# Reading a minibinder interface on ribosomal subunit interface protein

The binder covers a patch of ribosomal subunit interface protein where the N-terminal strand runs through a short loop into a helix. The strand offers backbone hydrogen bonds, while the helix displays polar, charged and aromatic side chains.

Target sequence: MLKLNIQGNVDFTTAIQDAIYDGAKCLEKFRTSTVMDIEVHVKKEHKSQYSVTITSGSKSVTADAADLYKAIGDSFEKMETVFSKDKSIKLHRRNHPEHPVLDDLTENEE

Starting minibinder, 91 residues: MKIKMPPAKIGGVEYPMTAFEKDGKLYFDVDLGEKHAMRVILWRNRKGEDMMLVIIVRLKDGTASIQVMTIDEAREMRKDTQEFAKKVIAQ

Co-folded model of the target and the binder:
Amino acid sequence: MLKLNIQGNVDFTTAIQDAIYDGAKCLEKFRTSTVMDIEVHVKKEHKSQYSVTITSGSKSVTADAADLYKAIGDSFEKMETVFSKDKSIKLHRRNHPEHPVLDDLTENEE
Amino acid sequence: MKIKMPPAKIGGVEYPMTAFEKDGKLYFDVDLGEKHAMRVILWRNRKGEDMMLVIIVRLKDGTASIQVMTIDEAREMRKDTQEFAKKVIAQ
């Protein structure tokens, strides 16, 4: 299950919120517990300069872009890379009942 | 048209709440007094999922604090949503 908190000084339209939720949902496959905490901070420095920071547990990444949607996408791409390089991924506990042995994939999807 | 709802209860404290519908979304405005404004939005996204958003704005500077989840997630995380709201209001 995904716990997504967003904070910032921009106008969070439902389209922007959907984009952030979709990005965070893609990270849920790296969940180690029943609930995955993801915090997203959006800062508008000035016109055409956005900074998006994603924090999950001890991991944190930041992406800057002139376009808010690009900053969102870049930040989630960076966080996915951080999770993918984490050696403890092999030790992810399955919190859902299903885990097919021969399927050998994560049991947690969207 | 706004409809008066039963008060929202946050951390044992009741706050006036009104509801209205606009553009296929359901809005709940919660009166947190002079320092914050709170809104809950329910809608169905492009994937057909029923979504819930909780937004609290600090009126001093307009900083928004948002929690987004599906309705199913909201039912399972009710205590987490309460703690989120209590924490933001205390700021």
């Amino acid at each position: 299950m995904l716990k997504l908190n967003i904070q910032g000084n921009v106008d969070f339209t439902t389209a922007i919120q959907d984009a952030i939720y979709d990005g965070a949902k893609c990270l849920e496959k790296f969940r180690t517990s029943t609930v995955m905490d993801i915090e997203v901070h959006v800062k508008k420095e000035h016109k055409s300069q956005y900074s998006v920071t994603i924090t999950s547990g001890s991991k944190s990444v930041t992406a800057d872009a002139a376009d808010l949607y690009k900053a969102i996408g870049d930040s989630f791409e960076k966080m996915e890379t951080v999770f993918s390089k984490d050696k403890s991924i092999k030790l992810h506990r399955r919190n859902h009942p299903e885990h097919p042995v021969l399927d050998d994939l994560t049991e947690n999807e969207e | 048209m706004k409809i008066k709802m039963p008060p929202a209860k946050i951390g044992g404290v009741e706050y006036p709440m009104t509801a209205f519908e606009k553009d296929g979304k359901l809005y709940f405005d919660v009166d947190l007094g002079e320092k914050h404004a709170m809104r809950v939005i329910l809608w169905r996204n492009r994937k057909g999922e029923d979504m819930m958003l909780v937004i609290i704005v600090r009126l001093k500077d307009g900083t928004a604090s948002i929690q987004v989840m599906t309705i199913d997630e909201a039912r399972e995380m009710r205590k987490d949503t309460q703690e989120f709201a209590k924490k933001v209001i205390a700021q």

Nothing here is measured at the bench: the structures and all effects on binding are computed.

At the start, binder Ala64, Val66's precursor Ile66, and Val68 in strand 7 pair with target Gly8, Ile6 and Leu4. The binder's helix covers target Met1 and Lys3. Each mutant is built from the current lead, the best design so far, and compared with it.

## F84Q

Q: What happens when Phe84, in the binder's helix, becomes glutamine?

A: The mutation is predicted to diminish binding. Phe84 only grazes target Asn5, and the mutant cannot be placed on the target with confidence, so the contacts leave the reason unclear. Phe84 stays.

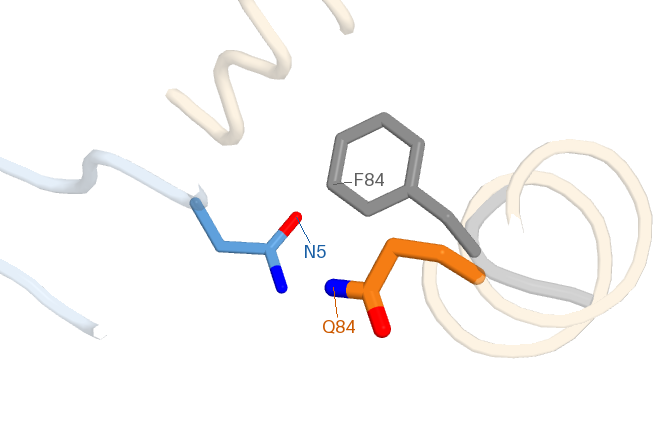
F84Q near target Asn5, with the mutant laid onto the earlier pose; close-ups show the old side chain in gray, the new in orange and target residues in blue. In every panel, a dashed line is a polar contact in that particular model; some don't hold up in repeat predictions, and the text doesn't count them.

## E49R

Q: How does swapping glutamate for arginine in binder strand 6 fare?

A: This mutant is predicted to bind far more tightly and becomes the current lead. Glu49 hardly reaches target Tyr21, whereas Arg49 lies against that ring and forms a salt bridge with target Asp22. Binder Trp43 and Asn45 also gain contacts with target Gln17 and Asp18, respectively. Removing a negative charge near the target's aspartates probably helps, apart from anything the bridge adds.

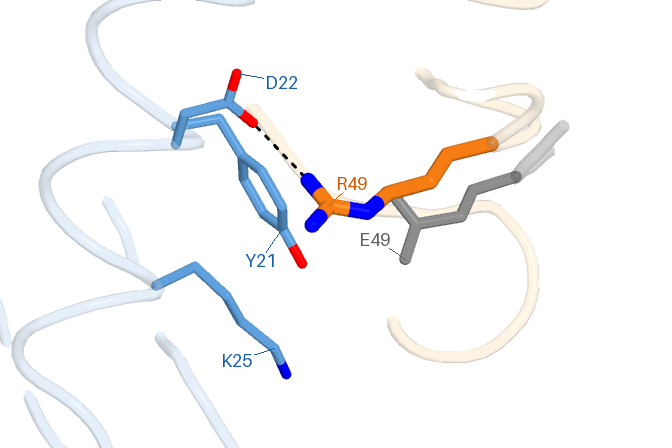
E49R beside target Tyr21, Asp22 and Lys25.

## I66Y

Q: What does tyrosine do at position 66, in the binder's pairing strand?

A: The predicted effect is strongly negative, so Ile66 remains. Tyr66 keeps the backbone bond to target Ile6 and still touches target Ile6, Phe12 and Gln17. However, binder Ala64 loses its backbone bond to target Gly8 and its contact with Phe12. The larger ring may pry the neighboring stretch of strand away.

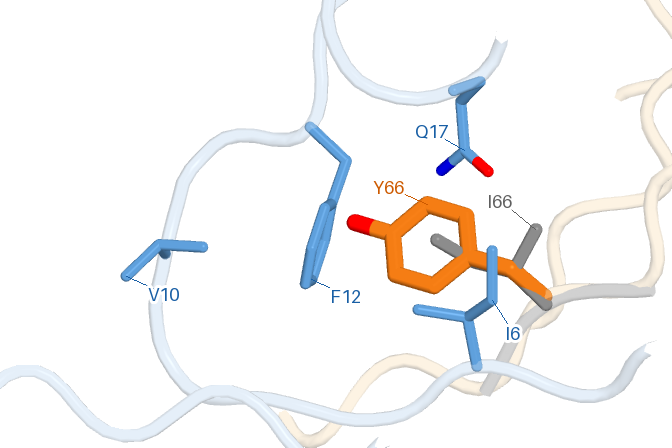
I66Y among target Ile6, Val10, Phe12 and Gln17.

## W43Y

Q: And tyrosine in place of Trp43, in binder strand 5?

A: Predicted binding is about the same, and the current lead stands. Tyr43 preserves tryptophan's contact with target Thr14 and its hydrogen bond to target Asp18, while letting go of Gln17. The smaller ring appears to do much the same job.

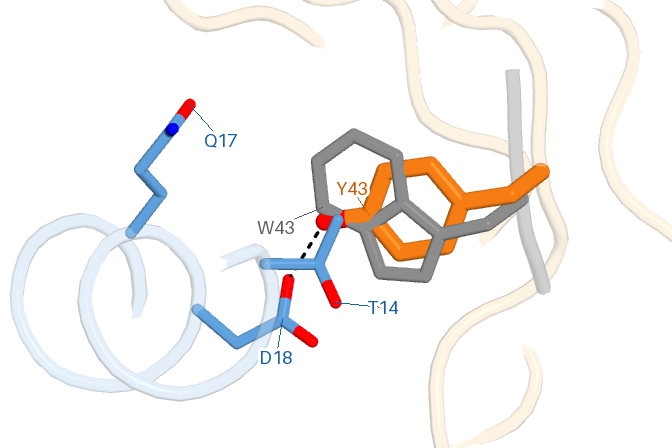
W43Y facing target Thr14, Gln17 and Asp18.

## G62H

Q: What follows from replacing Gly62, in binder strand 7, with histidine?

A: The change is predicted to be harmless, but brings no gain and is not kept. Either residue merely skims target Gly8 and Asn9, so the added side chain seems to find little to engage.

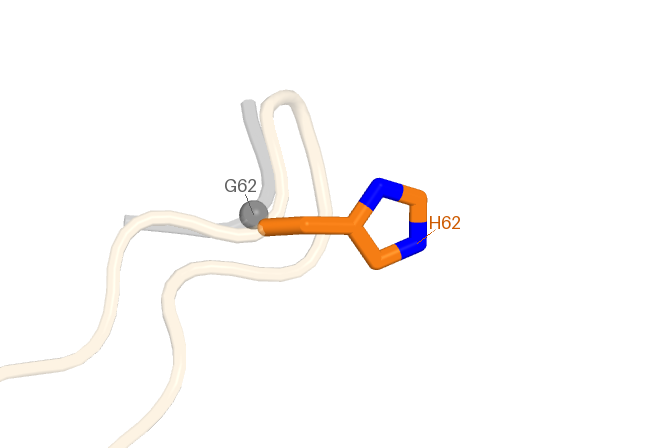
G62H, with no target residue near enough to draw.

## R49E+I89L

Q: Suppose binder position 49 returns to glutamate while Ile89, in the helix, becomes leucine?

A: The pair is computed to be highly unfavorable and is dropped. The salt bridge to target Asp22 disappears, the pose shifts, and binder Trp43 loses contacts with the target helix. Neither residue at 89 holds a steady target contact. Since E49R has been tested alone, its reversal is the likelier cause.

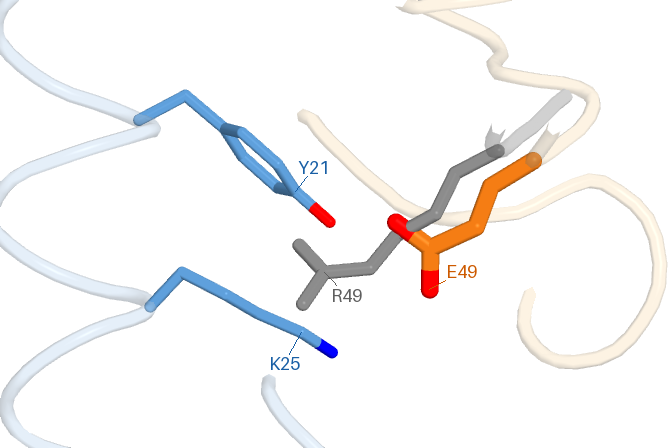
R49E near target Tyr21 and Lys25, with the old binder laid onto the new pose.

## A64R+D80S

Q: How does the binder respond to arginine at strand position 64 and serine at helix position 80?

A: It is predicted to bind much more weakly, so neither is kept. Arg64 retains alanine's contacts with target Gly8 and Phe12 and adds a salt bridge to target Asp11. Position 80 brushes target Lys3 before and after, while binder Arg49 comes off target Tyr21. These contacts do not explain so large a loss or single out either mutation. A new salt bridge alone is a poor guide to the outcome.

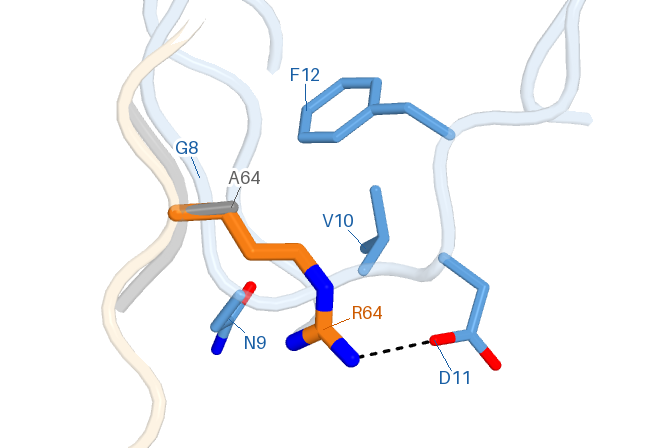
A64R alongside target Gly8, Asn9, Val10, Asp11 and Phe12.

## L53F

Q: What is the effect of phenylalanine at position 53, in binder strand 6?

A: It is predicted to be harmful, and Leu53 stays. Both side chains rest against target Gln17, but with phenylalanine present, binder Trp43 loses its own contact there. The extra bulk may crowd this part of the target helix.

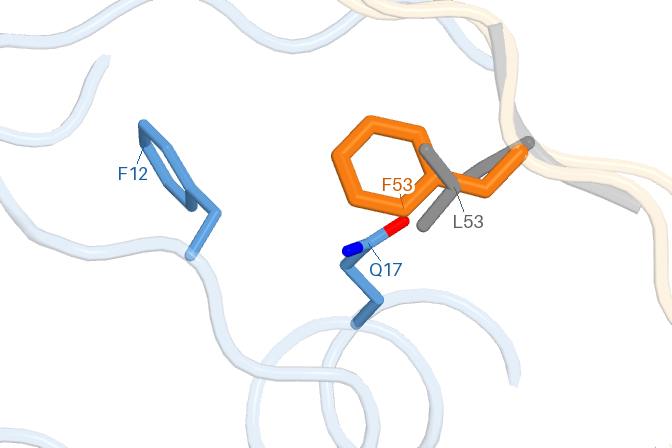
L53F next to target Phe12 and Gln17.

## W43R

Q: What if binder Trp43 trades its ring for arginine's positive charge?

A: The predicted effect is neutral, leaving the current lead in place. Arg43 still touches target Thr14, and now hydrogen-bonds to Gln17 and forms a salt bridge with Asp18. Binder Asn45 loses its hold on that aspartate, so gains and losses may cancel.

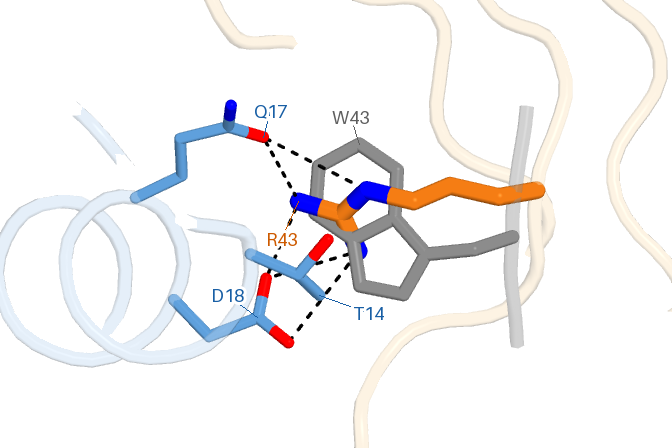
W43R against target Thr14, Gln17 and Asp18.

## T63I+I66V

Q: How do isoleucine at 63 and valine at 66 work together in binder strand 7?

A: They are predicted to boost binding, and both enter the current lead. Ile63 keeps threonine's contact with target Gln7 and extends to Asn9. Val66 retains the backbone bond to target Ile6 and the contact with Phe12, but its shorter side chain withdraws from Ile6 and Gln17. Binder Glu73 gains a salt bridge to target Lys25. Both new residues are beta-branched, a shape that suits strands, though neither can be credited alone.

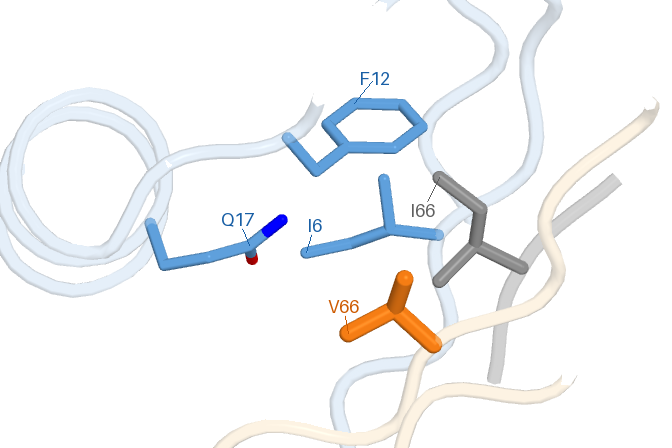
I66V with target Ile6, Phe12 and Gln17.

## M69V

Q: What does valine do farther along that binder strand, replacing Met69?

A: This mutant is predicted to bind more weakly and is set aside. Both residues have only glancing contact with target Tyr21, yet the pose shifts. Methionine may help position the binder indirectly, although the contacts do not show how.

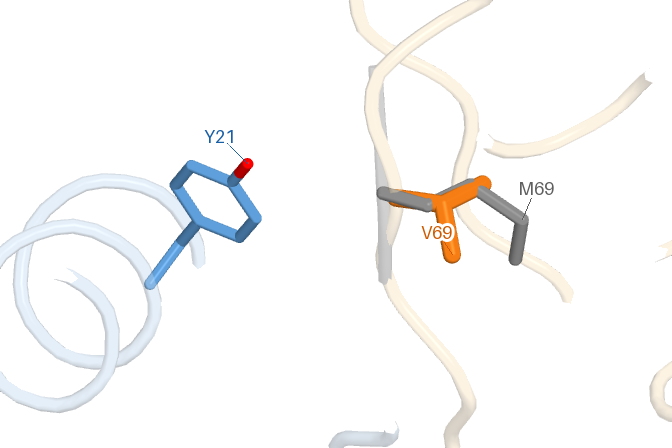
M69V near target Tyr21, with the old binder laid onto the new pose.

## G62P+Q67L

Q: What comes of putting proline at 62 and leucine at 67, both in binder strand 7?

A: The combination is predicted to diminish binding sharply and is not kept. Leucine cannot make Gln67's side-chain hydrogen bond to target Asn5. Pro62 loses glycine's faint contact with target Gly8, and binder Ile63 and Met77 part from target Asn9 and Lys3, respectively. The missing bond, proline's restricted backbone, or both could be responsible.

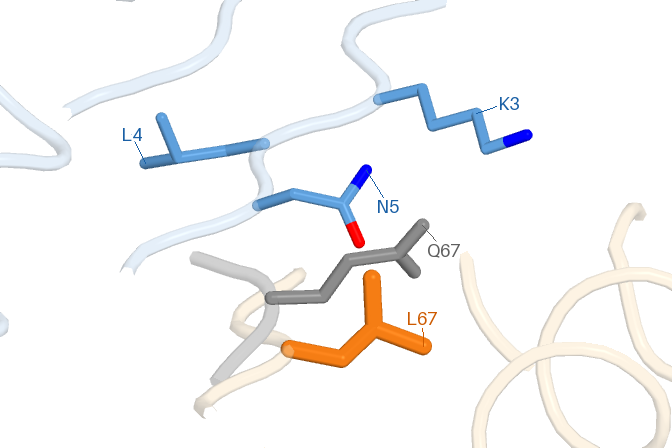
Q67L opposite target Lys3, Leu4 and Asn5.

## K47L+F84L

Q: How does the binder fare with leucine at both loop position 47 and helix position 84?

A: The predicted effect is negative, so the current lead holds. Leu47 gives up lysine's salt bridge to target Asp22, and Leu84 loses phenylalanine's marginal contact with target Asn5. The two effects are not separated, but F84Q also ranks lower, which hints that the ring matters.

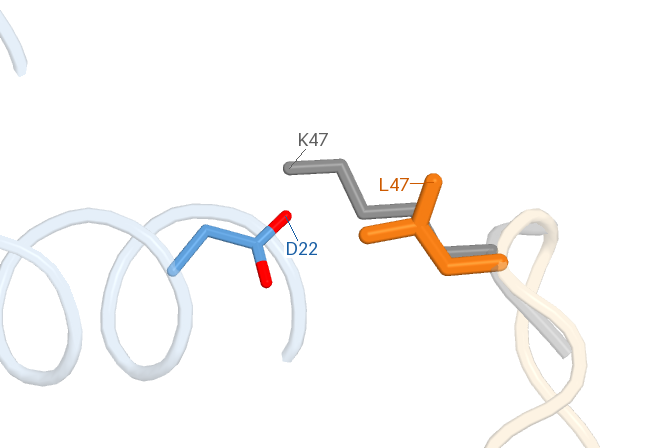
K47L beside target Asp22.

## R49K

Q: What happens when lysine takes the place of binder Arg49?

A: Predicted binding hardly changes, and Arg49 is retained. Lys49 makes no steady target contact, giving up arginine's hold on target Tyr21 and Asp22. This suggests that having a positive charge here, or simply avoiding a negative one, matters more than those particular contacts.

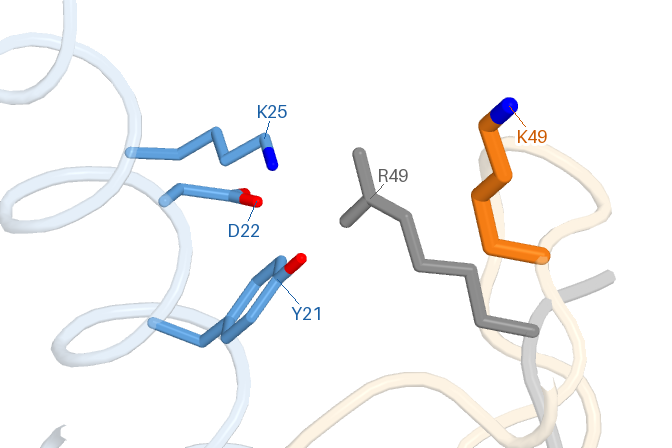
R49K near target Tyr21, Asp22 and Lys25.

## W43R with Ile63 and Val66

Q: How does arginine at binder position 43 behave now that strand 7 has changed?

A: It is again computed to be neutral, and Trp43 stays. Arg43 touches target Thr14, hydrogen-bonds to Gln17 and pairs with Asp18, covering the same residues as tryptophan, although the pose shifts. The site seems to accept different large side chains that can donate a hydrogen bond.

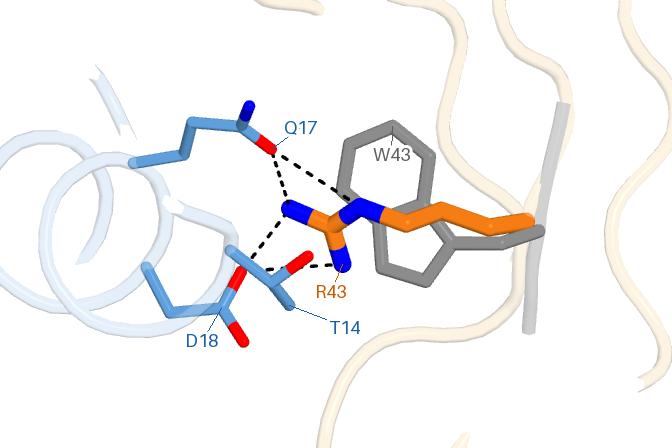
W43R with target Thr14, Gln17 and Asp18, the old binder laid onto the new pose.

## K9T+K47M

Q: What if binder Lys9, in strand 1, becomes threonine and loop residue Lys47 becomes methionine?

A: The pair is predicted to be harmless, with no advantage to carry forward. Position 9 has no lasting target contact either way, and Met47 loses the salt bridge to target Asp22. That bridge therefore looks dispensable, shifting suspicion for K47L+F84L toward position 84 without settling it.

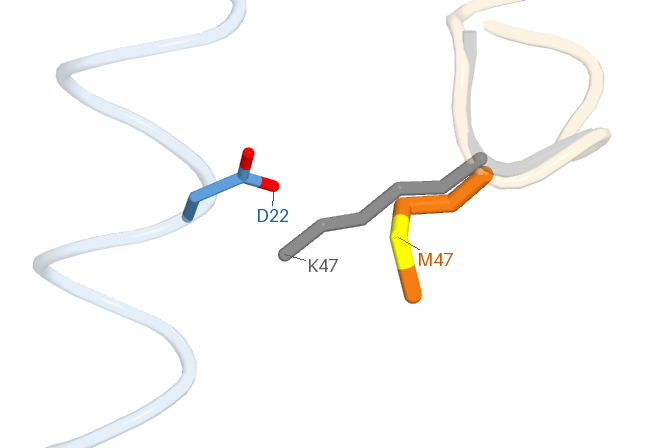
K47M near target Asp22.

## L53S

Q: What does a small, polar serine do in place of binder Leu53?

A: The mutation is predicted to be helpful and joins the current lead. Where leucine leans on target Gln17, Ser53 hydrogen-bonds to it. Binder Val66 gains contact with target Ile6 and Gln17, and the backbone of binder Arg46 bonds to target Asp18 as Trp43 loses its hydrogen bond there. Taken with L53F, this suggests that a small polar residue lets the surfaces settle together.

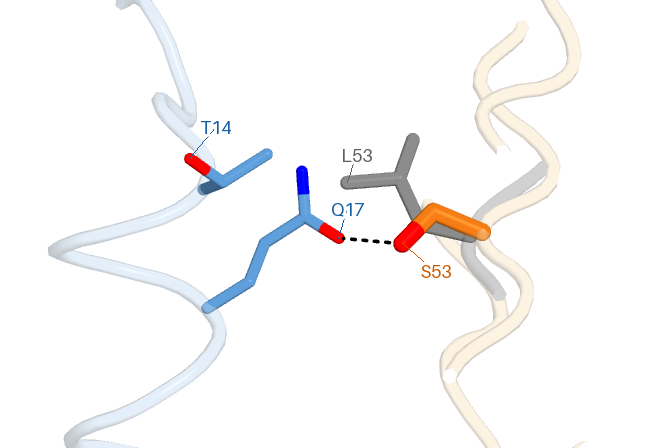
L53S beside target Thr14 and Gln17.

## The resulting design

The best design in the series carries E49R+L53S+T63I+I66V. It is predicted to bind far more tightly than the start, and its interface is modelled with confidence.

Final sequence: MKIKMPPAKIGGVEYPMTAFEKDGKLYFDVDLGEKHAMRVILWRNRKGRDMMSVIIVRLKDGIASVQVMTIDEAREMRKDTQEFAKKVIAQ

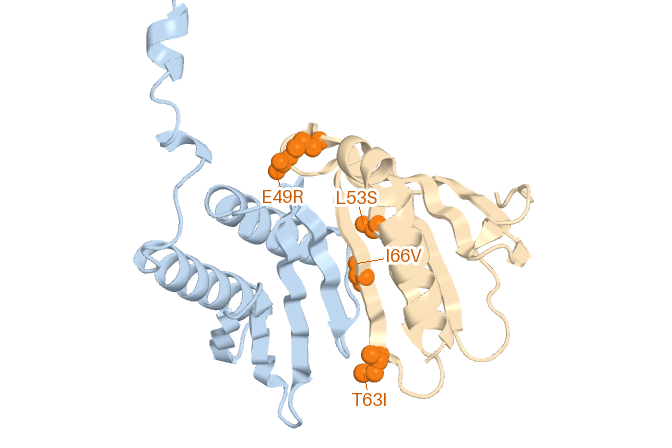
The final complex, with the target in pale blue, the binder in pale orange and side chains that differ from the start as orange spheres.

## What this target wants from a binder

Along the target strand, the predictions favor backbone pairing from binder positions 64 and 66 to target Gly8 and Ile6, with compact hydrophobic side chains against target Phe12. In the best design, binder Ile63 covers target Gln7 and Asn9, while polar Ser65 and Gln67 hydrogen-bond to target Gln7 and Asn5. Binder Val68 meets target Leu4, and the binder's helix covers target Met1 and Lys3.

Along the target helix, they favor a small polar residue at binder position 53, facing target Gln17, and accept tryptophan, tyrosine or arginine at 43, over target Thr14 and Asp18. Arginine or lysine suits binder position 49, although in the final model it is binder Arg46 that forms salt bridges with target Asp18 and Asp22. Binder Met51, Thr70 and Glu73 surround target Tyr21, with Glu73 also pairing with target Lys25.

In the binder, the predictions disfavor glutamate at 49 and aromatic bulk at 53 or 66, and they favor keeping Met69 and Phe84 despite their slight target contact. A64R+D80S and G62P+Q67L are strongly disfavored as pairs, with each mutation's share unresolved.